The target was a DUF2007 domain-containing protein from unclassified Actinomycetota.

Target sequence: MATKLVQVPVGEDRFQAQILAEACRAAGIHVELITGDDSGVDPVLGIIQGHRLLVRADDVERVRAILRRGGRSSS

Starting nanobody, numbered sequentially along the chain: QVQLQESGGGLVQAGGSLRLSCAASGTTFSLYSFGWYRQAPGKEREFVAAINSGGITKYADSVKGRFTISRDNAKNTVYLQMNSLKPEDTAVYYCAVDLGRDEGGELEQYWGQGTQVTVSS

Co-folded model of the target and the binder:
Amino acid sequence: MATKLVQVPVGEDRFQAQILAEACRAAGIHVELITGDDSGVDPVLGIIQGHRLLVRADDVERVRAILRRGGRSSS
Amino acid sequence: QVQLQESGGGLVQAGGSLRLSCAASGTTFSLYSFGWYRQAPGKEREFVAAINSGGITKYADSVKGRFTISRDNAKNTVYLQMNSLKPEDTAVYYCAVDLGRDEGGELEQYWGQGTQVTVSS
């Protein structure tokens, strides 16, 4: 009935978030991109700001590895 | 263990109203925050509204003034009252409960399977 998923933040830039989502999908990870409402503060959910990837708990660490590469200058 | 059942979706004319319900079981309902999200075909899923255990609410700008989230702790149910509906509100609407953060600091949730809302012009 209910599915356990994890929201992983991917920043406030929609184009960058889409690039990261596609990188996750290319690695074989099922992700859904959730858009934030103008990146406003969400007083009910705490730090929910900007765009997020909704992923299975088993995939969180793989997603973080991808995001670290995309968010760092790793030449 | 946690179960979330959305209901109340359907077809409605523009300008009309619907009330969605999300019945929760398998958890201590009064301790948790709940949210509504929606996803139209071919589009990204978006936040709609949320309510915390203390009754504080937040809304997406696109629904402010038209939608109202509420909770009934005695019935373990979260509601979304949707008024002045527009064709743009057409989507699958999902209920989610916030479980807090995992060891890595990310928000864990349980999600329902969704209910379809279709607004015709």
């Amino acid at each position: 009935m209910a599915t356990k998923l994890v929201q992983v933040p991917v920043g406030e830039d929609r184009f960058q978030a889409q690039i990261l989502a596609e990188a996750c999908r290319a690695a074989g990870i099922h992700v859904e991109l959730i858009t934030g409402d103008d990146s406003g503060v969400d007083p009910v959910l705490g730090i929910i700001q900007g765009h997020r990837l909704l992923v299975r708990a088993d995939d969180v660490e793989r997603v973080r590895a991808i995001l670290r590469r995309g968010g760092r200058s790793s030449s | 263990q946690v179960q979330l059942q959305e209901s109340g979706g359907g077809l409605v004319q523009a300008g009309g109203s619907l009330r969605l319900s999300c019945a929760a079981s398998g958890t201590t309902f009064s301790l948790y925050s709940f949210g509504w999200y929606r996803q139209a075909p071919g589009k990204e899923r978006e936040f709609v509204a949320a309510i915390n255990s203390g009754g504080i609410t937040k809304y997406a700008d696109s629904v402010k003034g038209r939608f109202t989230i509420s909770r009934d702790n005695a019935k373990n149910t979260v509601y979304l009252q949707m008024n002045s509906l527009k064709p743009e509100d057409t989507a699958v609407y999902y209920c989610a409960v916030d479980l807090g953060r995992d060891e890595g600091g990310e928000l864990e949730q349980y999600w329902g399977q969704g209910t379809q809302v279709t607004v015709s012009s």

All structures and binding outcomes here were computed, and none was measured.

## Mutant 1: I51L/Y59W

Ile51 and Tyr59, both in the binder's CDR2, had no steady contact with the target. The I51L/Y59W form was predicted to grip the target about as tightly as the starting design. Leu51 only grazed the target's Leu45 and Trp59 found no lasting partner, so both probably lay too far from the interface to matter. Neither substitution was kept.

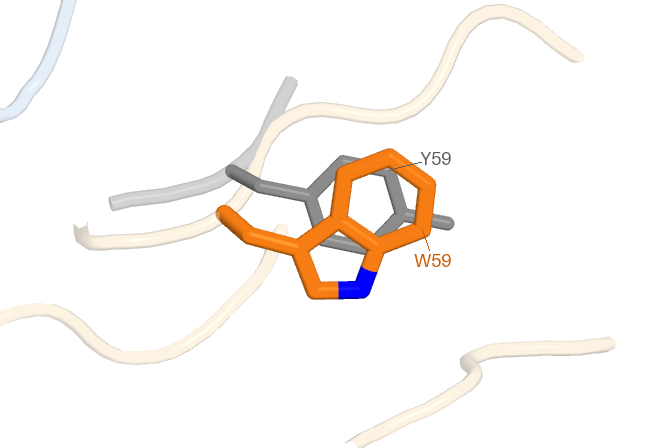
Y59W is shown with the old side chain in gray and the new one in orange; target residues, blue in close-ups, are too distant to appear here. Only one of the repeated predictions is pictured each time, with dashes for its possible hydrogen bonds; the text follows the consensus of the predictions, so the two can differ.

## Mutant 2: D102K

D102K reversed the charge of Asp102 in CDR3, which formed a salt bridge with the target's Arg64. The predicted outcome for engagement of the target was a loss. The mutant could not be placed on the target with confidence. Lysine's greater length may have fitted poorly, and its positive charge may have repelled Arg64. The substitution was dropped.

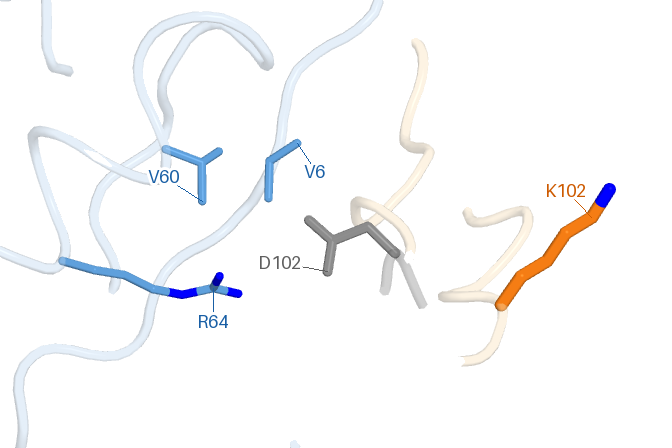
D102K is overlaid on the earlier design's pose, with target residues Val6, Val60 and Arg64.

## Mutant 3: L107E

Leu107 in CDR3 lay against the target's Gln7, and their backbones were hydrogen-bonded. With L107E engineered in, the binder was expected to be a looser partner. No reliable binding geometry emerged. Glutamate can make the same backbone bond, so the likelier problem was its charged side chain, which is costly to withdraw from water. Leucine stayed.

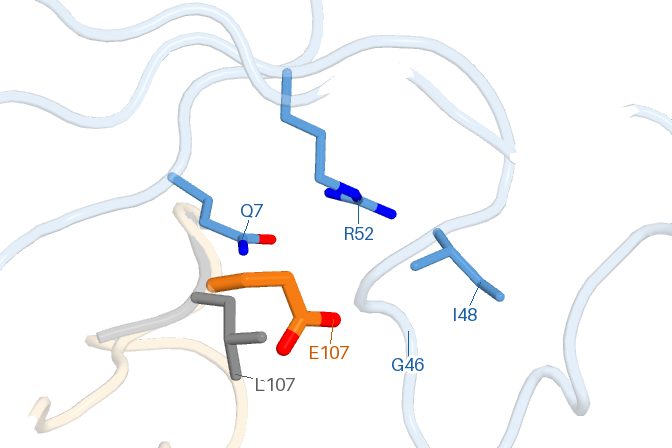
L107E is shown with target residues Gln7, Gly46, Ile48 and Arg52.

## Mutant 4: Q109M

Gln109 in CDR3 paired its backbone with that of the target's Leu5, and it both touched and hydrogen-bonded to the target's Gln7. When Q109M was modeled, the complex was destabilized, and its arrangement became uncertain. Methionine is similar in size to glutamine but lacks the amide, which suggested that hydrogen bonding mattered here beyond simply filling space. The substitution was set aside.

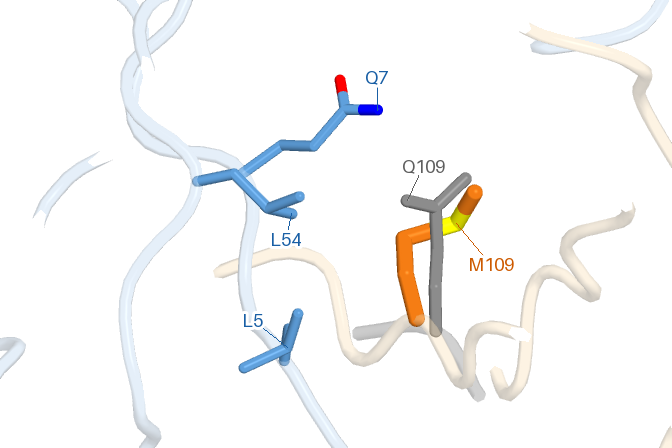
Q109M is overlaid on the earlier pose, with target residues Leu5, Gln7 and Leu54.

## Mutant 5: E108L

E108L put a hydrophobic side chain in place of Glu108, the CDR3 residue that formed a salt bridge with the target's Lys4. The prediction for binding was unfavorable. The model gave no dependable contacts for Leu108, but leucine cannot pair with a lysine's charge, so loss of the bridge was a plausible cause. Glutamate was retained.

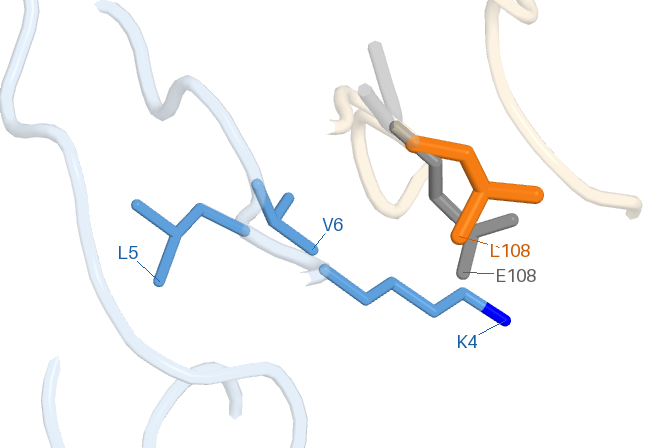
E108L is overlaid on the earlier pose, with target residues Lys4, Leu5 and Val6.

## Mutant 6: L107G

L107G removed the CDR3 side chain that rested against the target's Gln7. This form of the binder was predicted to grip the target less tightly, and it settled into no convincing position. Glycine offers little packing surface and frees the backbone, which may have made the main-chain hydrogen bond to Gln7 harder to hold. It was not carried forward.

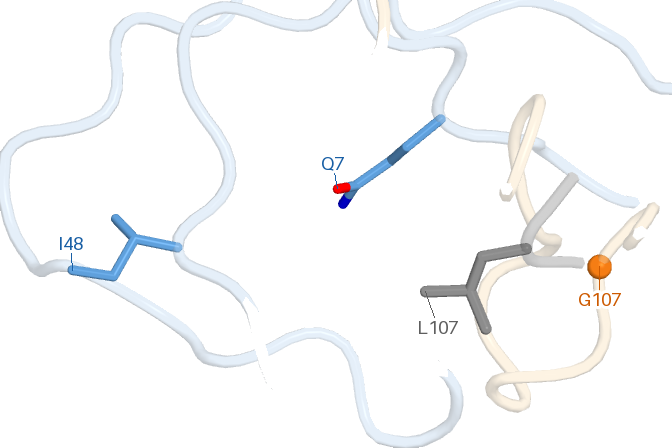
L107G is shown with target residues Gln7 and Ile48.

## Mutant 7: E108I

E108I exchanged the binder's Glu108, the charge partner of the target's Lys4, for isoleucine. The computed outcome for target engagement was a loss, with no trustworthy structure for the complex. Isoleucine generally suits an extended backbone, yet it fell short as leucine had, pointing again to a need for the acidic group. The starting design remained the best design so far.

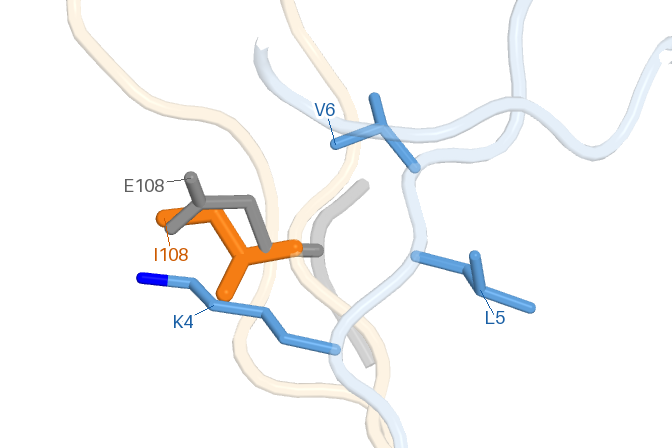
E108I is overlaid on the earlier pose, with target residues Lys4, Leu5 and Val6.

## Mutant 8: D102E

D102E lengthened the binder's Asp102 by a methylene group while preserving the charge that paired with the target's Arg64. The target was predicted to find this mutant a looser partner. Its placement was unresolved. Since glutamate and lysine both did worse despite opposite charges, the position seemed sensitive to side-chain length. The substitution was discarded.

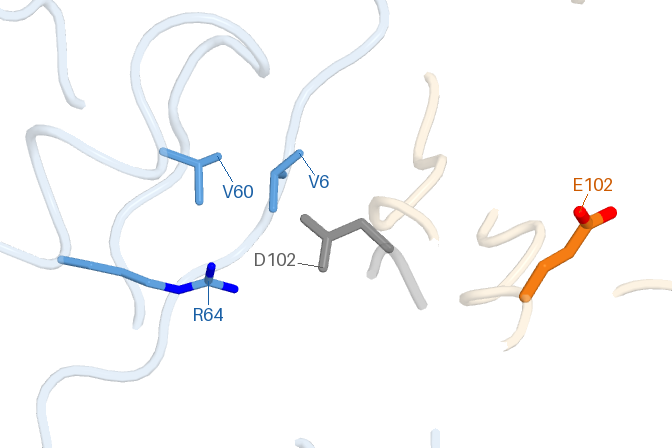
D102E is overlaid on the earlier pose, with target residues Val6, Val60 and Arg64.

## Mutant 9: E106R

Glu106 in CDR3 lay across the target's Val6 and Val8 and formed a salt bridge with its Arg64. When E106R was modeled, the complex was destabilized. The new contacts could not be read reliably, but a bulkier, positive residue facing Arg64 would probably have turned attraction into repulsion. Glu106 was kept.

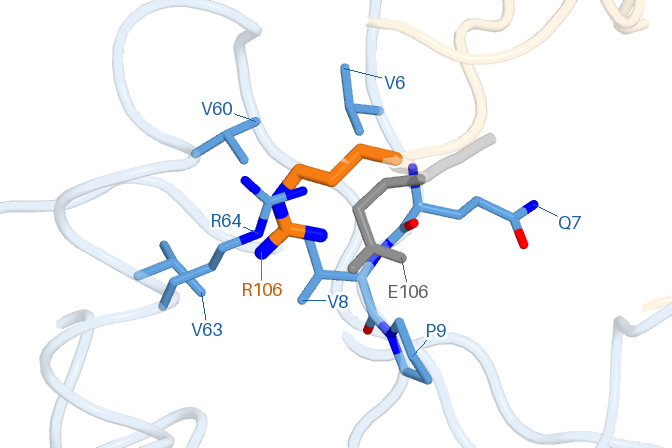
E106R is overlaid on the earlier pose, with target residues including Val6, Val8, Val60 and Arg64.

## Mutant 10: L107R/Y110N

L107R/Y110N changed two CDR3 residues: Leu107, which adjoined the target's Gln7, and Tyr110, which covered its Ala2, Thr3 and Lys4. The pair was computed to be unfavorable for binding and yielded no well-defined complex. Arginine put a charge where leucine had packed, and asparagine gave up a broad aromatic surface. Either or both could have been responsible, and neither was adopted.

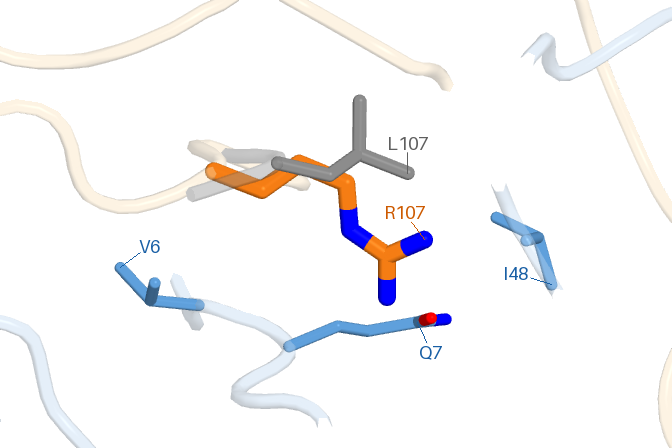
L107R is overlaid on the earlier pose, with target residues Val6, Gln7 and Ile48.

## Mutant 11: R101F

R101F placed an aromatic ring at Arg101, a CDR3 residue with no consistent target contact in the starting design. The R101F form was predicted to hold the target less tightly, and how it would sit was unclear. The contacts did not explain this result, although an effect on the loop's shape was possible. Arginine stayed in place.

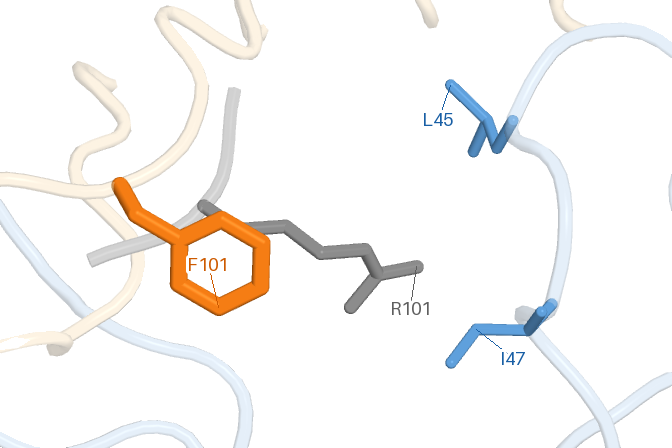
R101F is overlaid on the earlier pose, with target residues Leu45 and Ile47.

## Mutant 12: D98E/E108R

In CDR3, D98E extended Asp98, which just brushed the target's Leu45, while E108R reversed the charge that paired with the target's Lys4. The predicted result for engagement was a loss. No credible bound arrangement was found. Repulsion between Arg108 and Lys4 would agree with the other replacements of Glu108, but a contribution from D98E could not be excluded. Both were dropped.

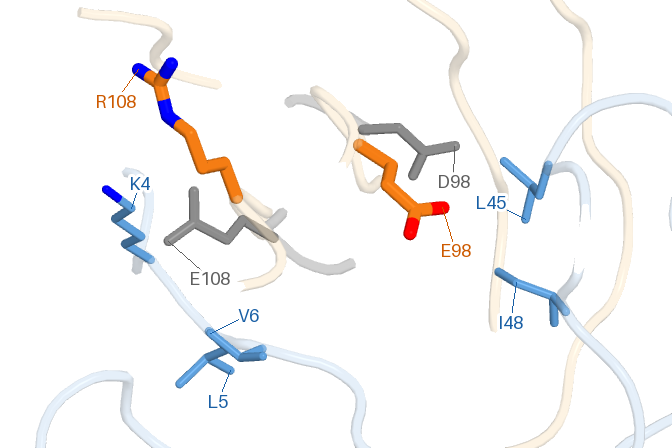
D98E/E108R is overlaid on the earlier pose, with target residues Lys4, Leu5, Val6, Leu45 and Ile48.

## Mutant 13: L31S

L31S put a small polar residue at Leu31 in CDR1, which made no sustained contact with the target. With this substitution, the binder was expected to be a tighter partner. Ser31 made no sustained contact either, so the interface offered no direct explanation. Any benefit was presumably indirect, perhaps through the conformation of the loops. The L31S mutant became the best design so far.

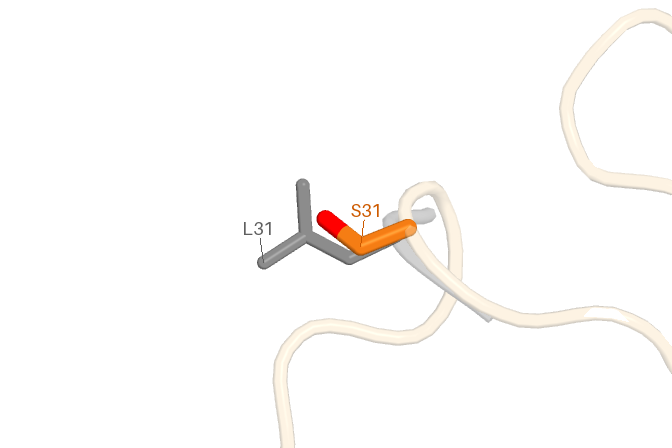
L31S is shown with no target residue near enough to be drawn.

## Mutant 14: L107I

On the L31S background, L107I moved the branch point of the CDR3 side chain that leaned on the target's Gln7. When it was modeled, the complex was destabilized relative to the best design so far. Ile107 kept the backbone hydrogen bond to Gln7, but its packing shifted from that residue to the target's Ile48. Elsewhere, the binder's Glu46 came close to the like-charged Asp37 of the target.

Either change may have contributed. Together with the earlier substitutions at position 107, this suggested that leucine's shape mattered as well as its hydrophobicity. L107I was not kept.

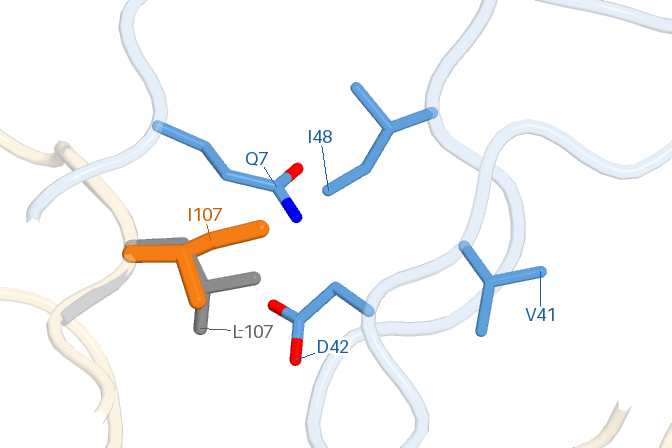
L107I is shown with target residues Gln7, Val41, Asp42 and Ile48.

## Mutant 15: D102N

D102N, also made on the L31S background, replaced the aspartate that bridged to the target's Arg64 with a neutral amide of nearly the same size. The predicted effect on binding was strongly favorable. Asn102 lost the salt bridge and only skimmed the target's Val6 and Arg64. Meanwhile, the binder's Val2 gained a backbone hydrogen bond with the target's Ala2, and the binder's Glu108 settled against the target's Lys4.

Read alongside lysine and glutamate, this suggested that position 102 suited a short side chain and did not need a charge. Neutralizing it may have eased repulsion within the acidic CDR3 and let the binder seat better, though the local contacts alone did not account for so large a gain. L31S/D102N became the best design so far.

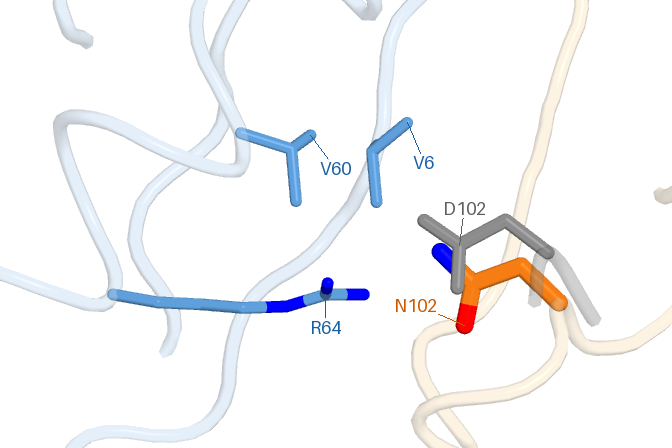
D102N is shown with target residues Val6, Val60 and Arg64.

## Mutant 16: R101K/G104Y

R101K/G104Y changed two CDR3 positions in the L31S/D102N design. There, Arg101 hydrogen-bonded to the backbone of the target's Gly46 and rested on its Ile48, while Gly104 scarcely reached its Arg64. The R101K/G104Y form was predicted to grip the target more tightly.

Tyr104 now lay against Arg64, whereas Lys101 lost the hydrogen bond and made only glancing contact with the target's Ile47 and Ile48. The binder's Arg45 and Lys58 also gained packing with the target's Leu54 and Ile47, respectively. An aromatic ring is a good partner for arginine, and lysine preserved the positive charge that phenylalanine had removed at position 101. Neither substitution was tried alone, however, so the gain belonged to the pair, and both were kept.

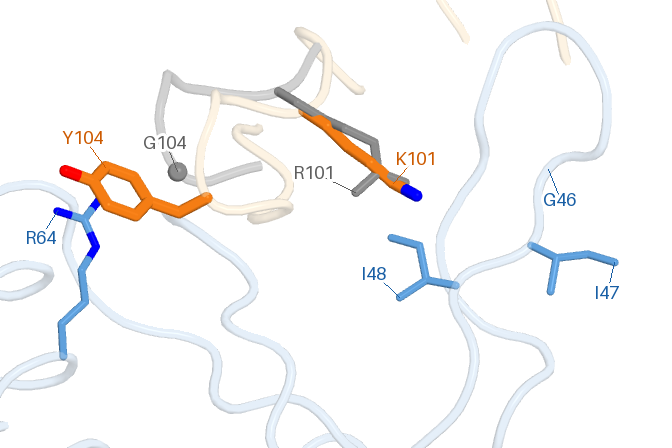
R101K/G104Y is shown with target residues Gly46, Ile47, Ile48 and Arg64.

## The resulting design

The best design overall carried L31S/R101K/D102N/G104Y. It was predicted to bind far better than the starting nanobody, and its interface was modeled with confidence.

Final sequence: QVQLQESGGGLVQAGGSLRLSCAASGTTFSSYSFGWYRQAPGKEREFVAAINSGGITKYADSVKGRFTISRDNAKNTVYLQMNSLKPEDTAVYYCAVDLGKNEYGELEQYWGQGTQVTVSS

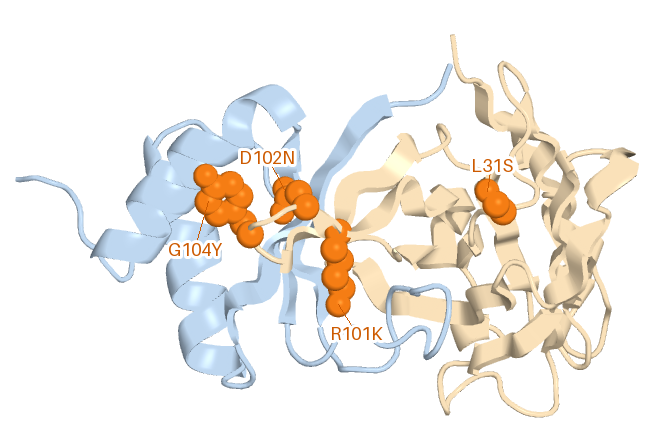
The whole final complex is shown with the target in pale blue, the binder in pale orange and the side chains that differ from the start as orange spheres.

## What this target wants from a binder

The predictions favored a binder that ran alongside the target's N-terminal strand, with the backbones of binder residues Leu107, Gln109 and Trp111 bonded to target residues Gln7, Leu5 and Thr3, respectively. In this stretch they preferred glutamate at 106 and 108, facing the target's Arg64 and Lys4, and leucine at 107 and glutamine at 109, both against its Gln7. The binder's Tyr110 added packing with the target's Ala2 and Lys4, though it was never changed alone.

The framework carried much of the remaining interface. Its Tyr37, Gln39 and Glu44 hydrogen-bonded to the target's Gln7, Glu32 and Gln18, while its Arg45 and Trp111 between them engaged the target's Leu33, Ile34 and Leu54. These positions were not varied, so their importance rested on the modeled structure alone.

Near the target's Arg64, the predictions favored a short, neutral amide at binder position 102. They also favored Tyr104 together with Lys101, and serine at 31 away from the interface. They argued against longer charged residues at 102, phenylalanine at 101, a positive charge at 106, loss of the acid at 108, methionine at 109, and every replacement tried for Leu107, even isoleucine.